# An antibody Fv against a helix-turn-helix regulator

The starting design was an antibody Fv that lay across a loop and neighbouring helices of a helix-turn-helix transcriptional regulator from Mycobacteriales.

Target: MIVYLSRGEIAERLGLSLDTVKSYDKLGYLPEPDAQIGRNKGWLPATIDAWNADRPGRGARTDLRES

Starting design: VH: EVQLQQSGAELVKPGASVKISCKASGYTFTVFGMNWVKQSRGKSLEWIGYILPKSDKTNYNQRFKGKATLTVDKSSSTAYIQLNSLTSEDSAVYYCARGVGVGAPKMDYWGQGTSVTVSS VL: DIVMTQTTSSLSASLGDRVTISCRASQDIDDKLNWYQQKPDGTVKLLLYYADNLNSGVPSRFSGSGSGTDYSLTISNLEPEDIATYYCQQFKSSPTTFGGGTKLEIK

Predicted starting complex, target first:
Amino acid sequence: MIVYLSRGEIAERLGLSLDTVKSYDKLGYLPEPDAQIGRNKGWLPATIDAWNADRPGRGARTDLRES
Amino acid sequence: EVQLQQSGAELVKPGASVKISCKASGYTFTVFGMNWVKQSRGKSLEWIGYILPKSDKTNYNQRFKGKATLTVDKSSSTAYIQLNSLTSEDSAVYYCARGVGVGAPKMDYWGQGTSVTVSS
Amino acid sequence: DIVMTQTTSSLSASLGDRVTISCRASQDIDDKLNWYQQKPDGTVKLLLYYADNLNSGVPSRFSGSGSGTDYSLTISNLEPEDIATYYCQQFKSSPTTFGGGTKLEIK
Repeated sequence: MIVYLSRGEIAERLGLSLDTVKSYDKLGYLPEPDAQIGRNKGWLPATIDAWNADRPGRGARTDLRES
Repeated sequence: EVQLQQSGAELVKPGASVKISCKASGYTFTVFGMNWVKQSRGKSLEWIGYILPKSDKTNYNQRFKGKATLTVDKSSSTAYIQLNSLTSEDSAVYYCARGVGVGAPKMDYWGQGTSVTVSS
Repeated sequence: DIVMTQTTSSLSASLGDRVTISCRASQDIDDKLNWYQQKPDGTVKLLLYYADNLNSGVPSRFSGSGSGTDYSLTISNLEPEDIATYYCQQFKSSPTTFGGGTKLEIK
């Protein structure tokens, strides 16, 4: 069974607020989804981990949060 | 270490085509978009467009539709821009730049640039 | 297209100075602005993103400020390696666009 993360599950995995992840999605900061069912996007955990590992300053400052 | 290595300078005649490569290393190629940016001598930077390597989806600046074609080869982690029907106005340095996510808002790593000179 | 204006095209300052480079958008861009440094050899680096966030490895003497249509990059305690041209970029709407650049020279 292949498990995909929702935006809420990305937030939980990375220690971010859901609003922050929604803002990233709207701004085009999230990687391309690995799956989509209707309007619901899904990302493989490996996709999110690779993306997050290459993001300098992640979790270091509050100004990465959505306003 | 993230690196974007571009192909070498091009000297071409008007009406010709040129294809510039951008070889990516040090990261998962399919997770980040690839942007292309033009800089004419003494002028600002112009965004040409981006390509998403996972899906091959492209987004072009309207000013470059018909002029530029963006492609990728996932097996070699290489992005390409092809410029057609070249005129002196196409003489510029062309950069590839890695985008964060599916859009083009943050270009965190840039290639060294490729000079294209169109002359008679 | 959103037009980004850097009214100062060239700026001369001394080592150790504090300088401010301005960037104005033709409409509200809601802090969706990045700053780039282009060295004389053509090398381009991202300095700041989303108006005031430092990119990894960028010295803390670089900072950003502003809102709405008016944004600034401040460089404190200028060093020789800061000789470069600085560009702002909006990403509020497609196509993303850059300012005309501000060339910083150290006298």

Numbering is sequential along each chain. All structures and effects here came from a structural model, so they are plausible but untested predictions.

CDR-H3 ran along the target's Gly28–Glu32 loop, pairing backbone with backbone. CDR-H2 reached the target's Glu32 and Asp34, CDR-H1 rested against its Trp51, and heavy-chain Arg98 formed a salt bridge with its Asp54. The light chain met target Leu27, Tyr29, Asp63 and Leu64. Each candidate was built on, and compared with, the best so far: the working design.

## CDR-H2 and the tip of CDR-H3

The first candidate had valine in place of heavy-chain Leu52, which leaned against target Glu32. It ranked worse. The model could not place it reliably, but the shorter valine may have failed to reach the glutamate's aliphatic stem.

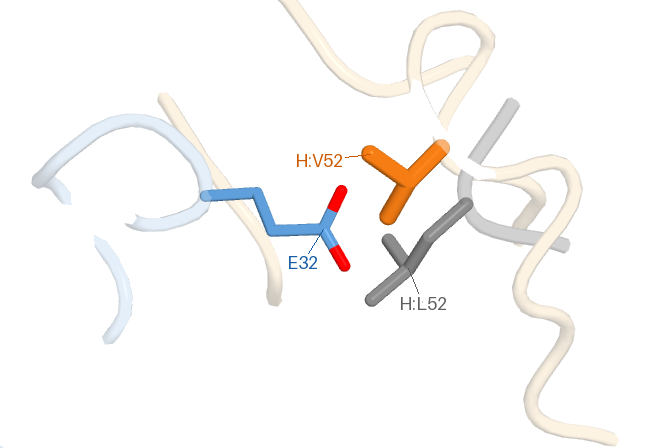
Valine in place of heavy-chain Leu52 near target Glu32, with the old side chain gray, the new one orange and target residues blue. In every panel, a dashed line is a polar contact in that particular model; the text follows the consensus of the predictions, so the two can differ.

Next came asparagine in place of heavy-chain Gly101, with isoleucine in place of both light-chain Ser56 and Phe91. Gly101 had skimmed target Gly28–Pro31 and Trp51, Ser56 had no lasting contact, and Phe91 lay against target Tyr29. The calculation disfavored the combination. Its placement was uncertain, and no single substitution could be blamed.

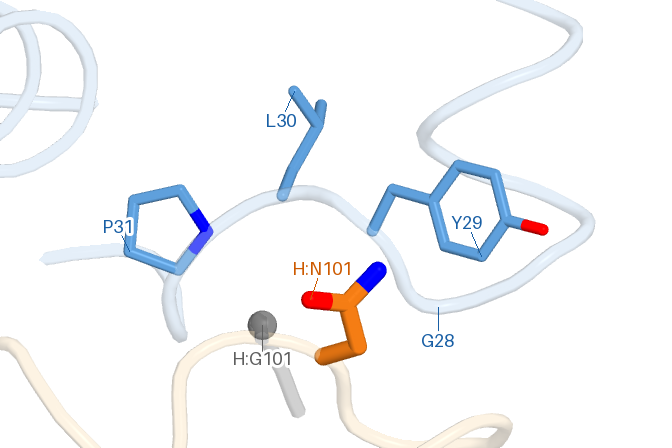
Asparagine in place of heavy-chain Gly101, beside target Gly28, Tyr29, Leu30 and Pro31.

Threonine was tried in place of heavy-chain Gly103, whose backbone hydrogen-bonded to that of target Gly28. The ranking hardly moved, and glycine stayed. Threonine traded the bond for nonpolar contact with the same residue, perhaps an even exchange.

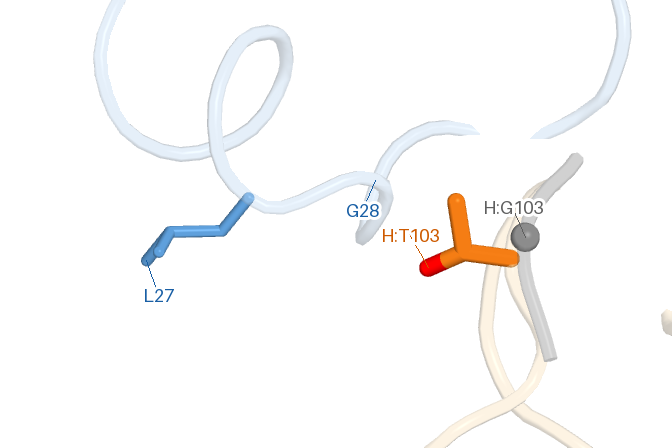
Threonine in place of heavy-chain Gly103, near target Leu27 and Gly28.

Another candidate combined serine in place of heavy-chain Val102, leucine in place of heavy-chain Lys106 and histidine in place of light-chain Asn53. Val102 had paired with the backbone of target Gly28 and Leu30 and touched Pro31 and Glu32. Lys106 had grazed target Tyr29, and Asn53 had hydrogen-bonded to the backbone of target Asp63. The result was a predicted gain, and this became the working design.

Ser102 kept the pairing and added a hydrogen bond to the target's Leu30 backbone. Leu106 settled against target Tyr29 and Pro56, and light-chain Tyr49 also reached that proline. His53 only brushed target Arg65, and heavy-chain Lys54 lost a hydrogen bond to the target's Glu32 backbone. A hydroxyl facing exposed backbone and a leucine facing two rings both made chemical sense, though neither was tested alone.

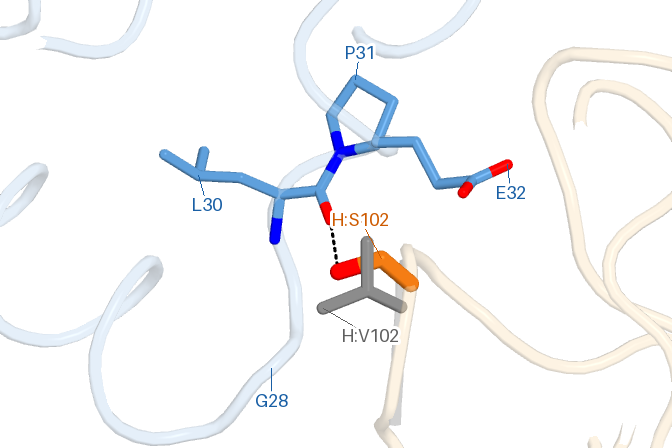
Serine in place of heavy-chain Val102, with target Gly28, Leu30, Pro31 and Glu32.

## Around CDR-H1

Isoleucine went in place of heavy-chain Gly26, which had only marginal contact with target Asp54. The predicted effect was neutral, and it was not kept. Isoleucine stayed just as peripheral, probably too distant to matter.

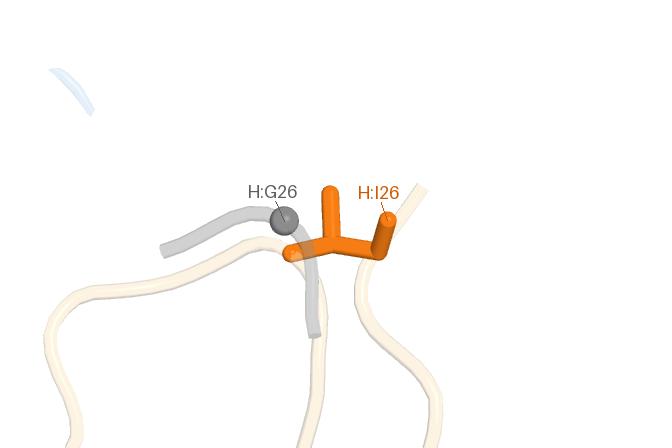
Isoleucine in place of heavy-chain Gly26, with no target residue close enough to draw.

The next candidate carried phenylalanine in place of heavy-chain Tyr27, aspartate in place of heavy-chain Ser55 and alanine in place of light-chain Phe91. Ser55 had hydrogen-bonded to target Glu32, while Tyr27 by now only grazed target Asp54, and Phe91 target Leu27 and Tyr29. It ranked far worse, with no dependable binding geometry. Repulsion between the new aspartate and Glu32 was a plausible cause, but was not isolated.

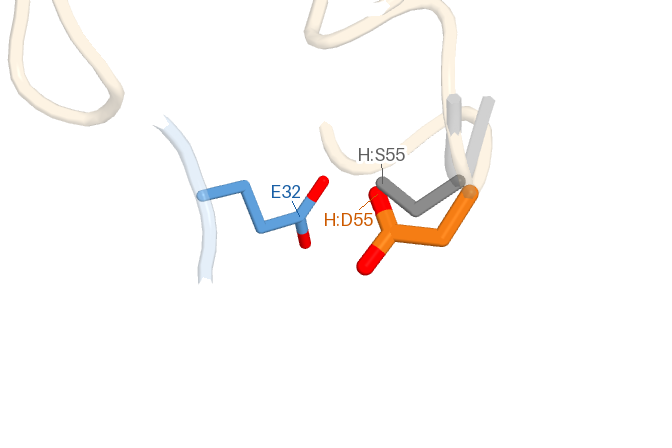
Aspartate in place of heavy-chain Ser55, beside target Glu32.

Isoleucine was then put in place of heavy-chain Phe32, which rested on target Trp51 and Asp54. This brought a predicted loss. Isoleucine left Trp51 and only brushed Asp54, although heavy-chain Thr28 picked up target Ala50. A branched side chain probably could not meet the tryptophan as a flat ring had.

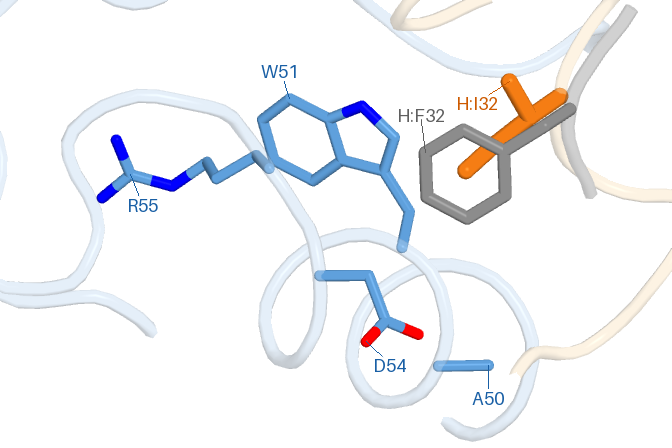
Isoleucine in place of heavy-chain Phe32, with target Ala50, Trp51, Asp54 and Arg55.

## CDR-H3 and the light-chain flank

Asparagine in place of heavy-chain Gly101 returned, this time alone, where glycine skimmed target Gly28–Pro31 and Trp51. The candidate ranked worse. Asparagine pressed against target Gly28 and Tyr29, but heavy-chain Ala104 lost its backbone bond to Gly28 and its contact with Tyr29, and heavy-chain Leu106 lost target Pro56. The added side chain seemingly wedged the loops apart.

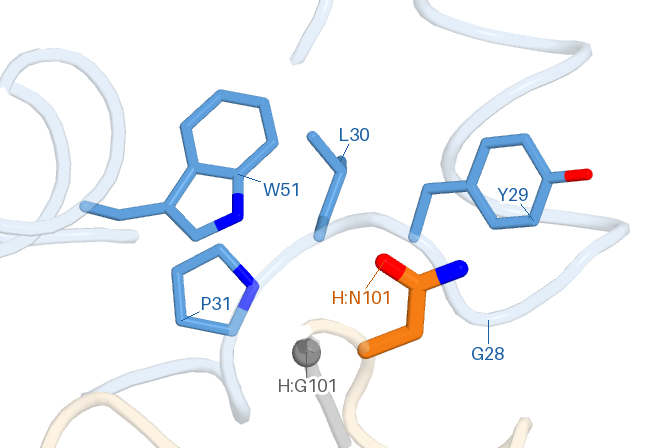
Asparagine in place of heavy-chain Gly101, among target Gly28, Tyr29, Leu30, Pro31 and Trp51.

Isoleucine was tested in place of light-chain Tyr50, which lay against target Leu27. The calculation showed no real preference, so tyrosine remained. Isoleucine touched target Leu64 instead, apparently exchanging one hydrophobic contact for another.

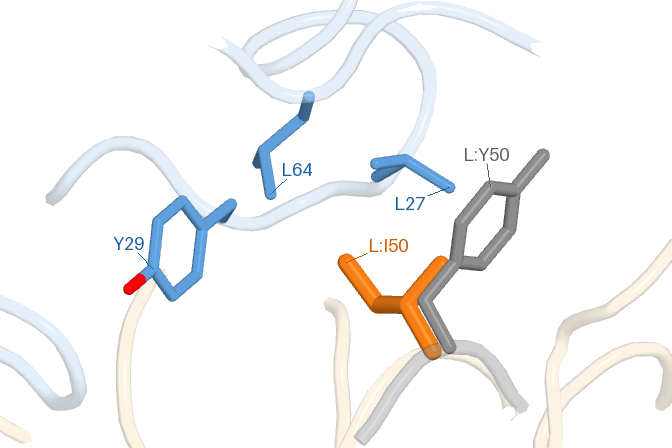
Isoleucine in place of light-chain Tyr50, with target Leu27, Tyr29 and Leu64.

Then came histidine in place of heavy-chain Val31, tyrosine in place of heavy-chain Ser102 and valine in place of light-chain Phe91. Val31 had touched target Trp51, Ser102 had hydrogen-bonded to the target's Gly28 and Leu30 backbone, and Phe91 had grazed target Leu27 and Tyr29. The predicted effect was strongly negative. No trustworthy complex emerged. Tyrosine may have been too bulky for the close backbone pairing, though the other substitutions could also have contributed.

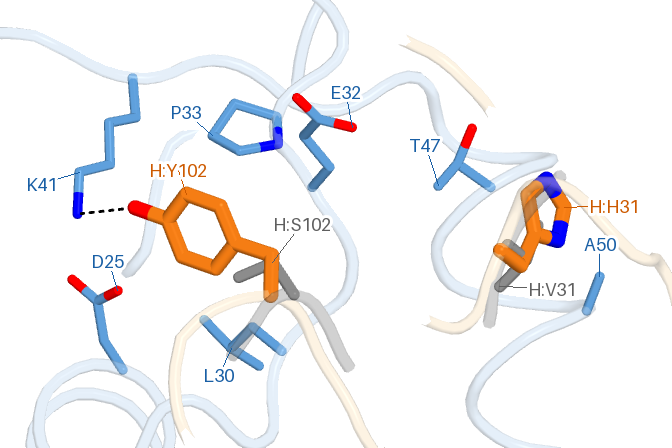
Tyrosine in place of heavy-chain Ser102 and histidine in place of heavy-chain Val31, with target residues including Leu30, Glu32, Thr47 and Ala50.

Threonine went in place of light-chain Tyr49, a framework residue resting on target Pro56. It was disfavored by the calculation. Threonine made no persistent contact, and a new one between heavy-chain Phe32 and target Arg55 did not compensate. Aromatic rings stack well on proline, and threonine probably lacked both the face and the reach.

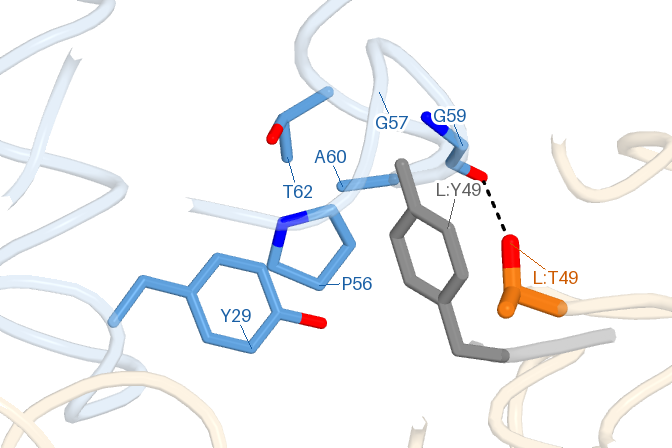
Threonine in place of light-chain Tyr49, with target residues including Tyr29, Pro56 and Thr62.

## The rim and the Trp51 patch

Asparagine was tried in place of heavy-chain Gly26, still at the fringe of target Asp54. It ranked about level and was set aside. Asparagine remained marginal, although heavy-chain Lys54 regained its bond to the target's Glu32 backbone. Like isoleucine, it probably sat too far out to count.

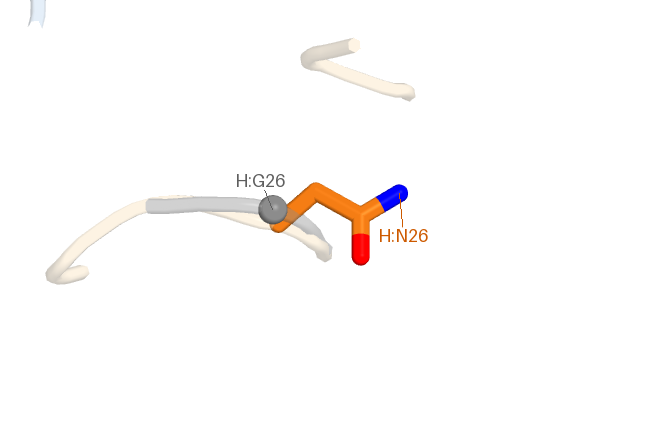
Asparagine in place of heavy-chain Gly26, with no target residue within drawing range.

A further candidate had lysine in place of heavy-chain Gly26, histidine in place of heavy-chain Lys54 and tyrosine in place of light-chain Asn55. Lys54 had formed a salt bridge with target Asp34, whereas Gly26 had merely brushed target Asp54, and Asn55 target Pro56 and Gly57. A large predicted loss followed, and the model could not settle on a placement. Shorter and mostly neutral, histidine would be unlikely to keep the salt bridge, but its share of the loss was unknown.

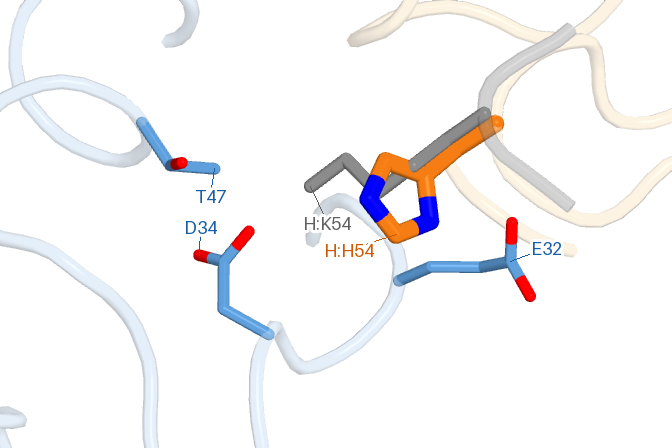
Histidine in place of heavy-chain Lys54, with target Glu32, Asp34 and Thr47.

Threonine was put in place of light-chain Phe91, which only grazed target Leu27 and Tyr29. The calculation favored it, and it joined the working design. The contacts did not explain this: threonine made no lasting ones, and heavy-chain Leu106 lost target Pro56. Isoleucine, alanine and valine had appeared here only alongside other substitutions, so their own effects remained unknown.

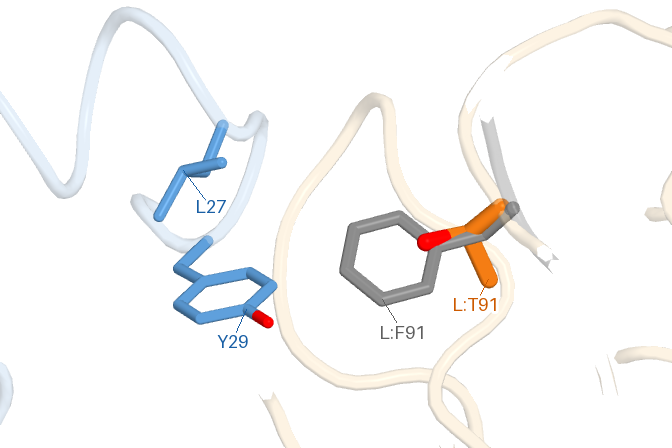
Threonine in place of light-chain Phe91, near target Leu27 and Tyr29.

Histidine was tried in place of heavy-chain Phe32, which sat against target Trp51 and Asp54. It ranked better and was carried forward. Histidine kept Trp51 and released Asp54, while heavy-chain Val2 gained contact with target Asp54, heavy-chain Thr28 with target Ala50, and heavy-chain Ser102 with target Pro31. Unlike isoleucine, it preserved a flat ring against the tryptophan, and its smaller size may have let its neighbours close in.

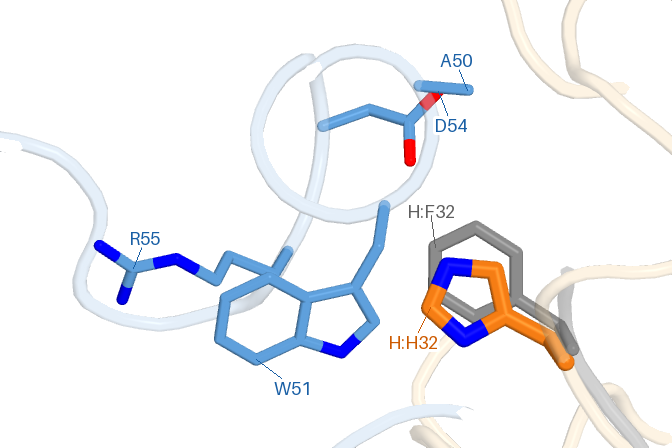
Histidine in place of heavy-chain Phe32, with target Ala50, Trp51, Asp54 and Arg55.

## The assembled interface

That candidate was the best overall, ranking far better than the start with a confidently predicted interface. It carried heavy-chain His32, Ser102 and Leu106, and light-chain His53 and Thr91.

Final design: VH: EVQLQQSGAELVKPGASVKISCKASGYTFTVHGMNWVKQSRGKSLEWIGYILPKSDKTNYNQRFKGKATLTVDKSSSTAYIQLNSLTSEDSAVYYCARGVGSGAPLMDYWGQGTSVTVSS VL: DIVMTQTTSSLSASLGDRVTISCRASQDIDDKLNWYQQKPDGTVKLLLYYADHLNSGVPSRFSGSGSGTDYSLTISNLEPEDIATYYCQQTKSSPTTFGGGTKLEIK

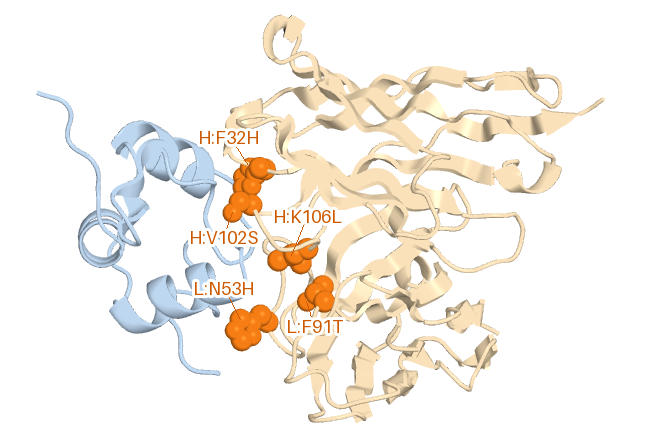
The whole final complex, with the target pale blue, the binder pale orange and the side chains that differ from the start as orange spheres.

The predictions favored a CDR-H3 that hugged the target's Gly28–Leu30 backbone, with glycine at heavy-chain 101 and a small residue such as serine at 102. They favored a compact ring at heavy-chain 32 against target Trp51, and tyrosine at light-chain 49 against target Pro56. Heavy-chain Val100 and Leu106 gave nonpolar cover to target Tyr29. Light-chain 91 did better with threonine than phenylalanine, while heavy-chain 26 and light-chain 50 tolerated the single substitutions tried.

The target's acidic residues were met by heavy-chain Lys54 at Asp34, heavy-chain Arg98 at Asp54, and heavy-chain Leu52 and Ser55 at Glu32. The calculation disfavored shortening heavy-chain Leu52, adding bulk at heavy-chain 101, and removing the ring at heavy-chain 32 or light-chain 49. Less certainly, since these came only in combinations, it argued against an acid at heavy-chain 55, a large ring at heavy-chain 102, and giving up the positive charge at heavy-chain 54.